Scientist: The target is a bacterial fumarylacetoacetase-like C-terminal domain-containing protein: MVSPSKIVCVGRNYAEHAKELGNPMPEEPLIFLKPPSAVIGDGEPIVLPPQSQRVEHEGEIAVVVGARLKRVGEQQALNGIAGITCANDVTARDLQKTDGQWTRAKGFDTFCPVGPRVVPLKGLGDLSKLELRCRVNGQLRQQGKATDMAFPIPTILCYISRIMTLEPGDLVLTGTPAGIGSLVAGDVVEVEISGVGVLRNPVVAG

The starting design is an 82-residue minibinder: SEAEHLEEDLEYLIEVIEKRNPSLARRLRRILKRVKKLRKSGKSKEEKKREVRRILRELRREHRRRPGEFFFVGNSPVPYPQ

Structure prediction before any mutation:
Amino acid sequence: MVSPSKIVCVGRNYAEHAKELGNPMPEEPLIFLKPPSAVIGDGEPIVLPPQSQRVEHEGEIAVVVGARLKRVGEQQALNGIAGITCANDVTARDLQKTDGQWTRAKGFDTFCPVGPRVVPLKGLGDLSKLELRCRVNGQLRQQGKATDMAFPIPTILCYISRIMTLEPGDLVLTGTPAGIGSLVAGDVVEVEISGVGVLRNPVVAG
Amino acid sequence: SEAEHLEEDLEYLIEVIEKRNPSLARRLRRILKRVKKLRKSGKSKEEKKREVRRILRELRREHRRRPGEFFFVGNSPVPYPQ
């Protein structure tokens, strides 16, 4: 099975999301990691861990890296993108608050749904036109545009590449818009990106 | 559907690979034909899922033979950018 060597995520990249959690906007990209073991595909279940009483969705535009990127400029970063896909940065919100570090809250098995497919940039046109919607049981919860990002995709990739090498197959999750909310057993969560498709995952008790 | 997504992925992959590796492109076309046939079939949802898994196993064997030509993100075969 081929999996990413790393999943690099950007926090607080949408102002309204930072506001809904009571957080200031960062002066530079705030990054963290999800372990590759958290990845599941379209249609696979998100499993609610017994350690958490509050698991939330975070629909995100995900970049699939297609080239080795180390200390690159924005054009090199763009040329190295294999494509765009949907992701869900599933979070145990209660644990995030108490832990002070996000490894556990973000890192449970199944906490990184990705899919349903990877669409190359050639097939998408202008990245600034990407729109994201997240629905739970058919009801719209999150809606955002790529232009709402405080740090756009080329900026994020440049920044990360100066800290750690991005490898082909790596994922970069670009942040979530406002409207996060809980997931409970029996829910179906959907993350849709314009031009890409819909990532759908049922939610089950652990 | 999973088969529809795989068909779209394969069409793009073949387009990119055609000039670089015609032999691989021919093998991928045979796989694409199987996916297209599966989509048009009257098979049940469960049977289609089983067939998609068989097709993906064959595609992963092709990847092992030529790992420098494409990679996987989940079950999506993705060509390296030019």

How does it sit?

Colleague: Every structure and binding effect here is a computed prediction, not a measurement. The binder's first helix lies along the target's Pro116 to Lys122 stretch, pairing acidic side chains with basic ones. Its strands bring Phe71, Val73 and Val78 onto a nonpolar patch around target Val64 and Val118, and its tail reaches target Pro168 and Gly66.

Scientist: Binder Phe71 rests against target Val64, Gly66, Ala82 and Gly169. Does leucine in place of Phe71 weaken or strengthen the association?

Colleague: It is predicted to weaken it. No reliable placement emerges, but leucine may be too small to cover that patch.

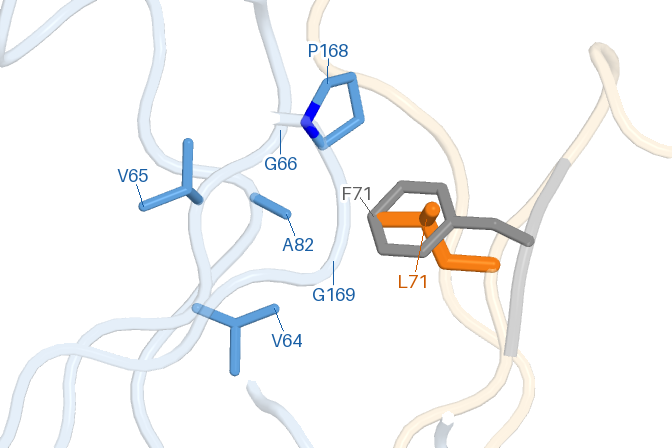
Leucine in place of Phe71 near target Val64 and Gly169, with the old side chain gray, the new one orange and target residues blue. Dashes in these pictures mark polar contacts in a single prediction; the text follows the consensus of the predictions, so the two can differ.

Scientist: Binder Glu8 and Asp9 form salt bridges with target Arg117, while Tyr80 meets target Pro168 and Pro81 meets target Gly66 and Gly80. Is a design with glutamine in place of Glu8, tyrosine in place of Asp9, phenylalanine in place of Tyr80 and threonine in place of Pro81 likely to be stickier?

Colleague: No, it is predicted to be less sticky, and its position is uncertain. Losing the acidic partners of target Arg117 could matter, though no change is isolated.

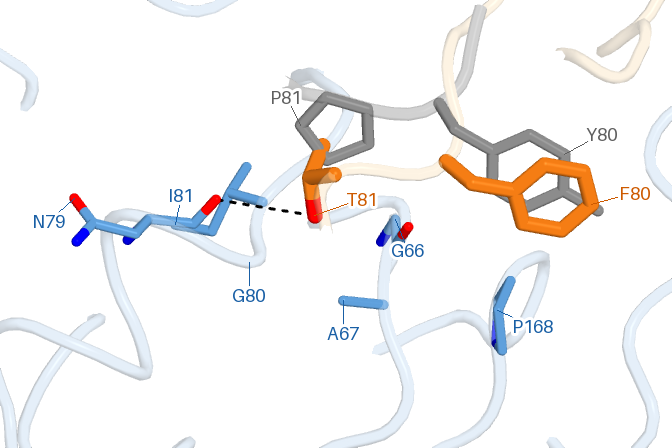
Threonine in place of Pro81 and phenylalanine in place of Tyr80, near target Gly66, Gly80 and Pro168.

Scientist: Ser76, on the binder's second strand, grazes target Pro116, Arg117 and Val118. If I order aspartate in place of Ser76, should it bind better or worse than the incumbent?

Colleague: Worse; predicted binding drops. An acid near arginine sounds attractive, and without a dependable structure the loss goes unexplained.

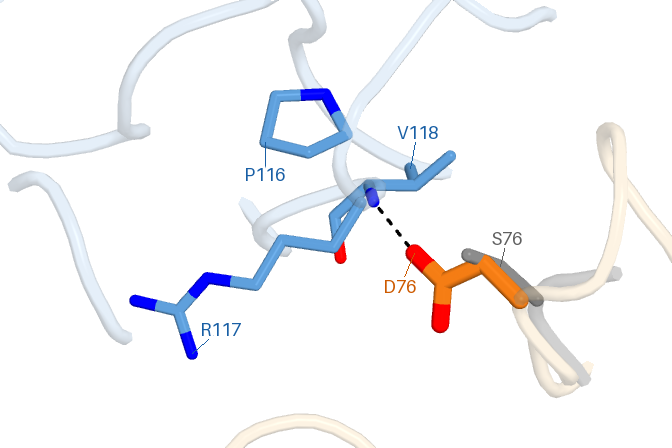
Aspartate in place of Ser76, beside target Pro116, Arg117 and Val118.

Scientist: Binder His5 touches target Pro116 and Arg117, and Tyr12 lies on target Pro120. Take glutamine in place of His5, leucine in place of Tyr12, tryptophan in place of Phe71 and methionine in place of Pro81. Do they strengthen the hold?

Colleague: No, modelled binding gets weaker, with no clear docking arrangement. Tryptophan might crowd the patch, but any of these changes could be responsible.

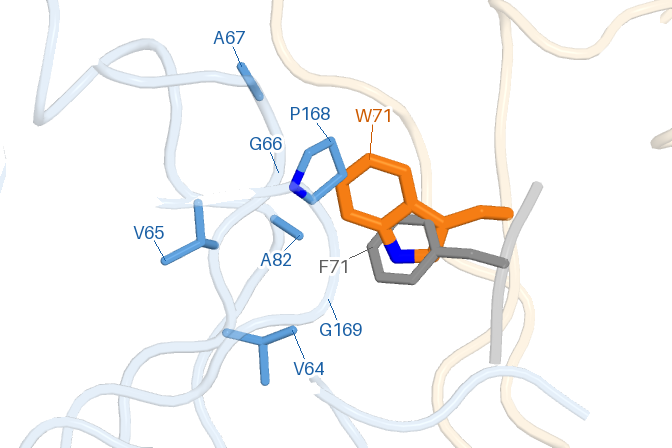
Tryptophan in place of Phe71, near target Val64, Ala82 and Gly169.

Scientist: At positions we have already met, take tryptophan in place of Glu8, glutamine in place of both Tyr12 and Phe71, and tyrosine in place of Pro81. Say whether that raises binding.

Colleague: It doesn't; it lowers predicted binding. The new contacts are uncertain, but giving up a salt bridge while putting a polar group on the nonpolar patch is plausibly costly.

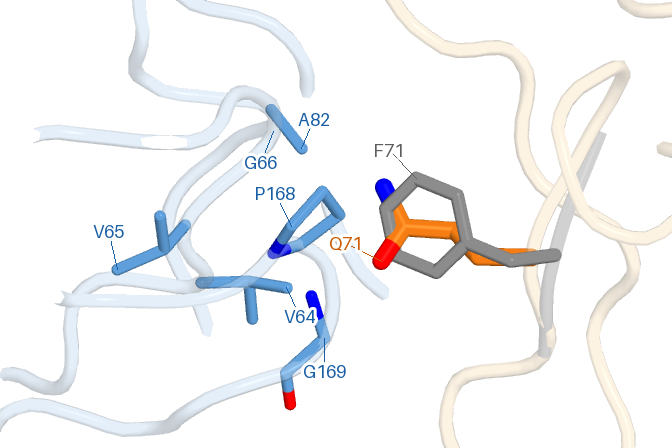
Glutamine in place of Phe71, near target Val64, Gly66 and Ala82.

Scientist: Binder Glu15 pairs with target Lys122. Does combining alanine in place of Glu8, glutamate in place of Asp9, glutamine in place of Glu15 and arginine in place of Ser76 weaken or strengthen the association?

Colleague: It weakens it in the prediction, and the binder finds no convincing seat. A less negative face may suit target Arg117 and Lys122 poorly.

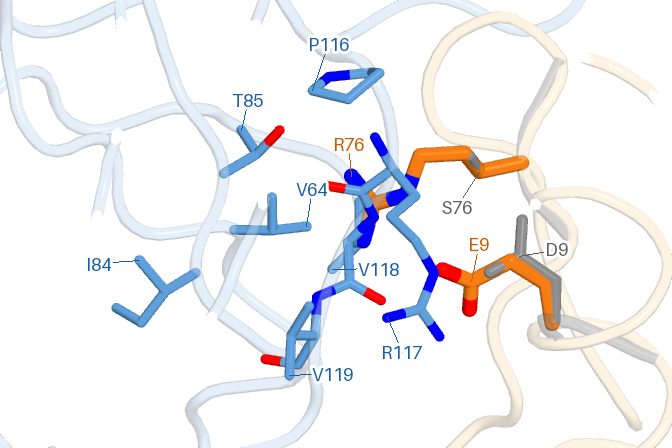
Arginine in place of Ser76 and glutamate in place of Asp9, laid onto the earlier design's pose near target Arg117 and Val118.

Scientist: Back to binder Tyr80, on target Pro168. Is leucine in place of Tyr80 likely to make the binder stickier?

Colleague: No, it is expected to be less sticky. The geometry is too uncertain to show why.

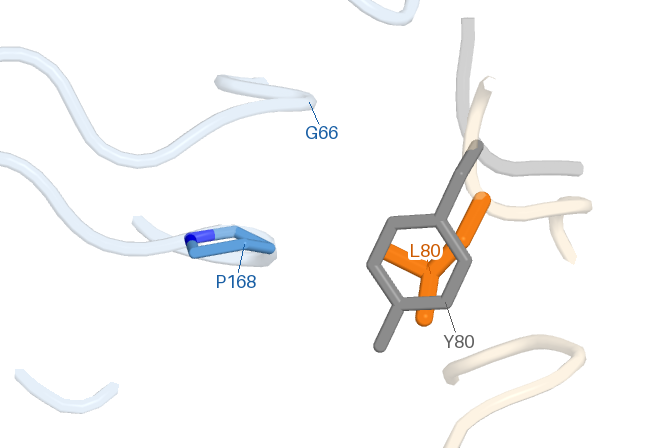
Leucine in place of Tyr80, near target Gly66 and Pro168.

Scientist: At that same contact, would isoleucine in place of Tyr80 bind better or worse than the incumbent?

Colleague: Worse; computed binding drops, again without a trustworthy placement. In this version of the tail, being nonpolar seems insufficient at that position.

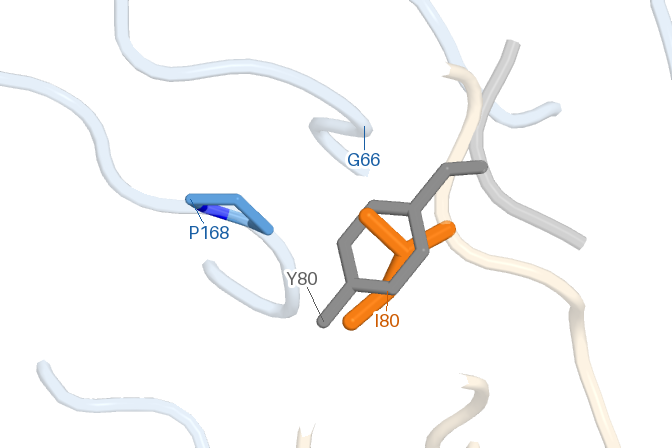
Isoleucine in place of Tyr80, near target Gly66 and Pro168.

Scientist: Does arginine in place of Phe71, over target Val64, strengthen the binder's hold?

Colleague: No, predicted binding gets weaker, so the starting design remains the incumbent. The complex is poorly defined, but burying a charge on nonpolar surface is probably unfavorable.

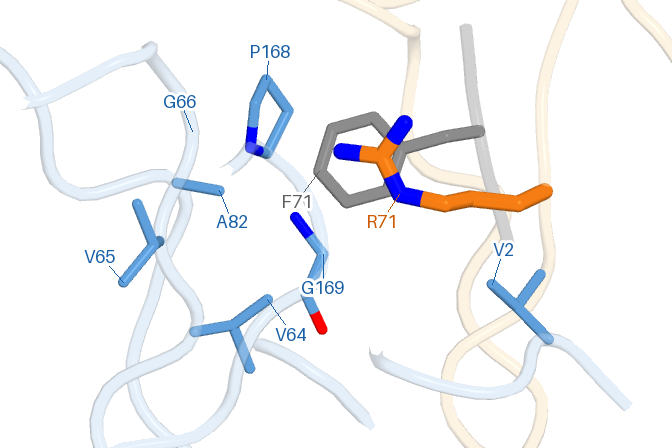
Arginine in place of Phe71, near target Val2, Val64 and Pro168.

Scientist: Binder Pro81 lies against target Gly66 and Gly80. Say whether leucine in place of Pro81 raises binding.

Colleague: It does, by a large predicted margin, and this becomes the incumbent. Leu81 still meets those glycines and adds a backbone-to-backbone hydrogen bond with target Gly66. Proline has no backbone NH and restricts the chain, so replacing it may permit that bond. Binder Phe71 also trades target Gly66 for Val2, and binder His5 leaves target Pro116.

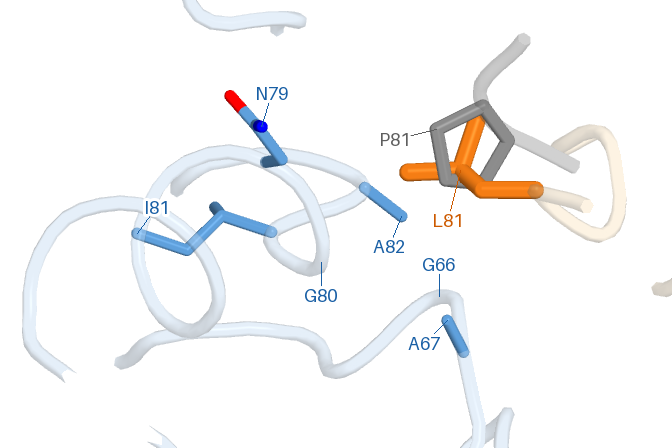
Leucine in place of Pro81, near target Gly66, Gly80 and Ala82.

Scientist: With Leu81 carried forward, binder Tyr80 still touches target Pro168. Does arginine in place of Tyr80 weaken or strengthen the association?

Colleague: It is predicted to strengthen it, and the change is kept. Arg80 stays against target Pro168, perhaps through its hydrocarbon stem. Binder Tyr12 gains a hydrogen bond to the target's Ala82 backbone. However, binder Asp9 loses its salt bridge, Phe71 leaves target Val2, and Ser76 loses a hydrogen bond to the target's Val118 backbone. That mixed exchange doesn't clearly explain the gain.

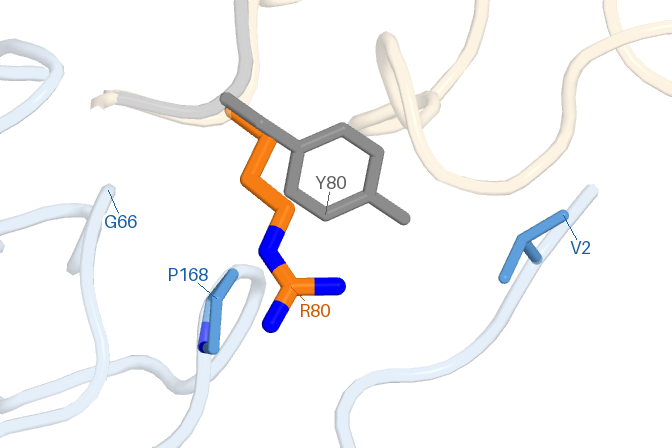
Arginine in place of Tyr80, near target Val2, Gly66 and Pro168.

Scientist: Now binder Tyr12 meets target Ala82 and Pro120, Glu15 pairs with target Lys122, and Arg80 touches target Pro168. His63, in the binder's third helix, has no lasting contact. Are phenylalanine in place of Tyr12, aspartate in place of Glu15, glutamine in place of His63 and isoleucine in place of Arg80 likely to make it stickier?

Colleague: Yes, it is predicted to be stickier and becomes the incumbent. Phe12 keeps target Pro120 but lacks the hydrogen bond, Asp15 keeps the salt bridge, Ile80 rests on target Pro168, and Gln63 stays unengaged. These contacts offer no obvious cause, and no single change earns the credit. Ile80 fared worse in the starting design, so its neighbors may matter, or the other changes may offset a cost.

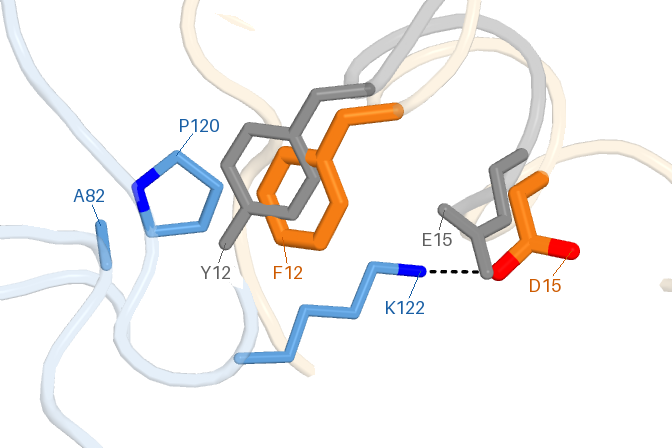
Phenylalanine in place of Tyr12 and aspartate in place of Glu15, near target Ala82, Pro120 and Lys122.

Scientist: Glu69, in a binder loop, makes no consistent contact with the target. I'm considering ordering alanine in place of Glu69. Better or worse than the incumbent?

Colleague: Neither; predicted binding is about the same, so Glu69 stays. Alanine doesn't engage the target either, which probably explains the indifference.

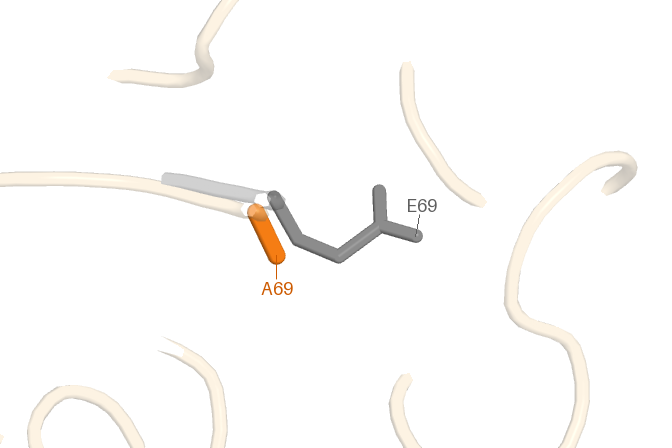
Alanine in place of Glu69, with no target residue close enough to be drawn.

Scientist: In the incumbent, Phe71 covers target Val64, Pro168 and Gly169. Does leucine in place of Phe71 strengthen the hold here?

Colleague: No, modelled binding gets far weaker. Leu71 retains target Pro168 and Gly169 but loses Val64, while binder Ser76 settles against target Val118. The phenyl ring likely spans a patch that leucine cannot.

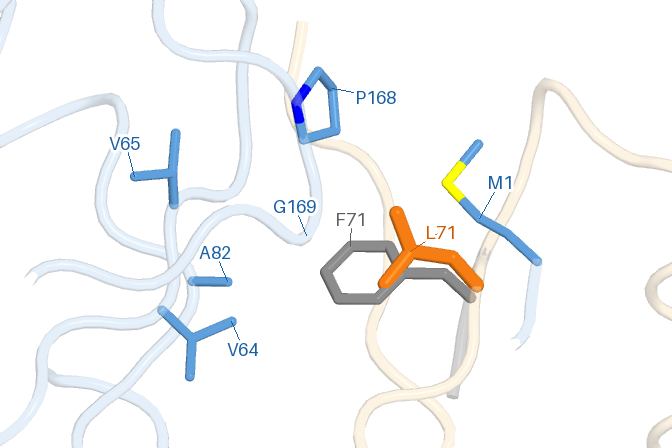
Leucine in place of Phe71, near target Val64, Pro168 and Gly169.

Scientist: Binder Leu81 touches target Gly66 and Gly80, with that backbone bond to Gly66. Say whether tyrosine in place of Leu81 raises binding.

Colleague: It doesn't; it sharply lowers predicted binding. The backbone bond survives, but Tyr81 lies against target Gly80 and Ala82 and loses the close fit to Gly66. The bond alone seems insufficient, and the ring may be too bulky for this spot.

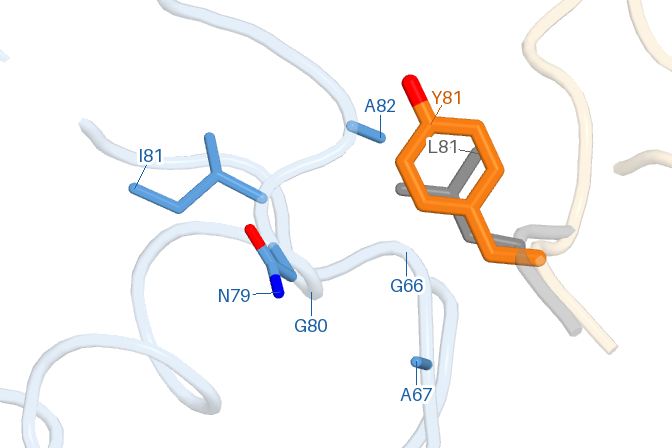
Tyrosine in place of Leu81, near target Gly66, Gly80 and Ala82.

Scientist: Which design comes out best overall?

Colleague: The one carrying Phe12, Asp15, Gln63, Ile80 and Leu81, predicted to bind far better than the start through a confidently modelled interface: SEAEHLEEDLEFLIDVIEKRNPSLARRLRRILKRVKKLRKSGKSKEEKKREVRRILRELRREQRRRPGEFFFVGNSPVPILQ

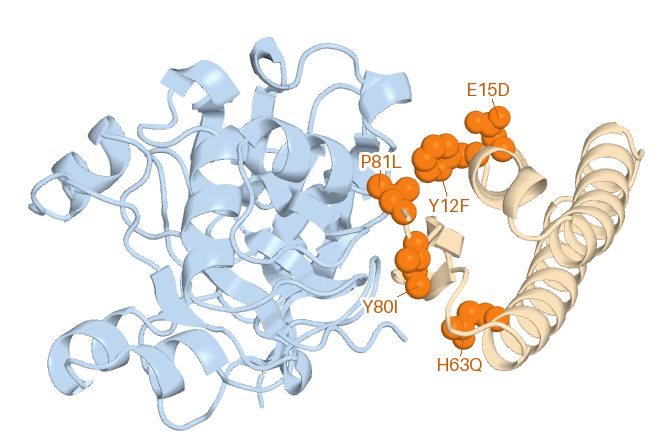
The whole final complex, with the target pale blue, the binder pale orange and side chains that differ from the start as orange spheres.

Scientist: So what does this target want from a binder?

Colleague: The predictions favor nonpolar packing flanked by salt bridges. The clearest preferences are phenylalanine at binder position 71, spanning target Val64, Pro168 and Gly169, and leucine at 81, fitting against target Gly66 and Gly80 with its backbone free to hydrogen-bond. Binder position 80 covers target Pro168, and both arginine and isoleucine appear there in improved designs containing Leu81. Binder Val73 and Val78 cover target Val118, though no design varies them.

On the helix, the favored design puts an aromatic ring at 12 against target Pro120, and acids at 8 and 15 against target Arg117 and Lys122. That evidence is softer, because those positions change only in groups. The predictions argue against leucine or arginine at 71, proline or tyrosine at 81, aspartate at 76 and, more tentatively, stripping the helix of its acids.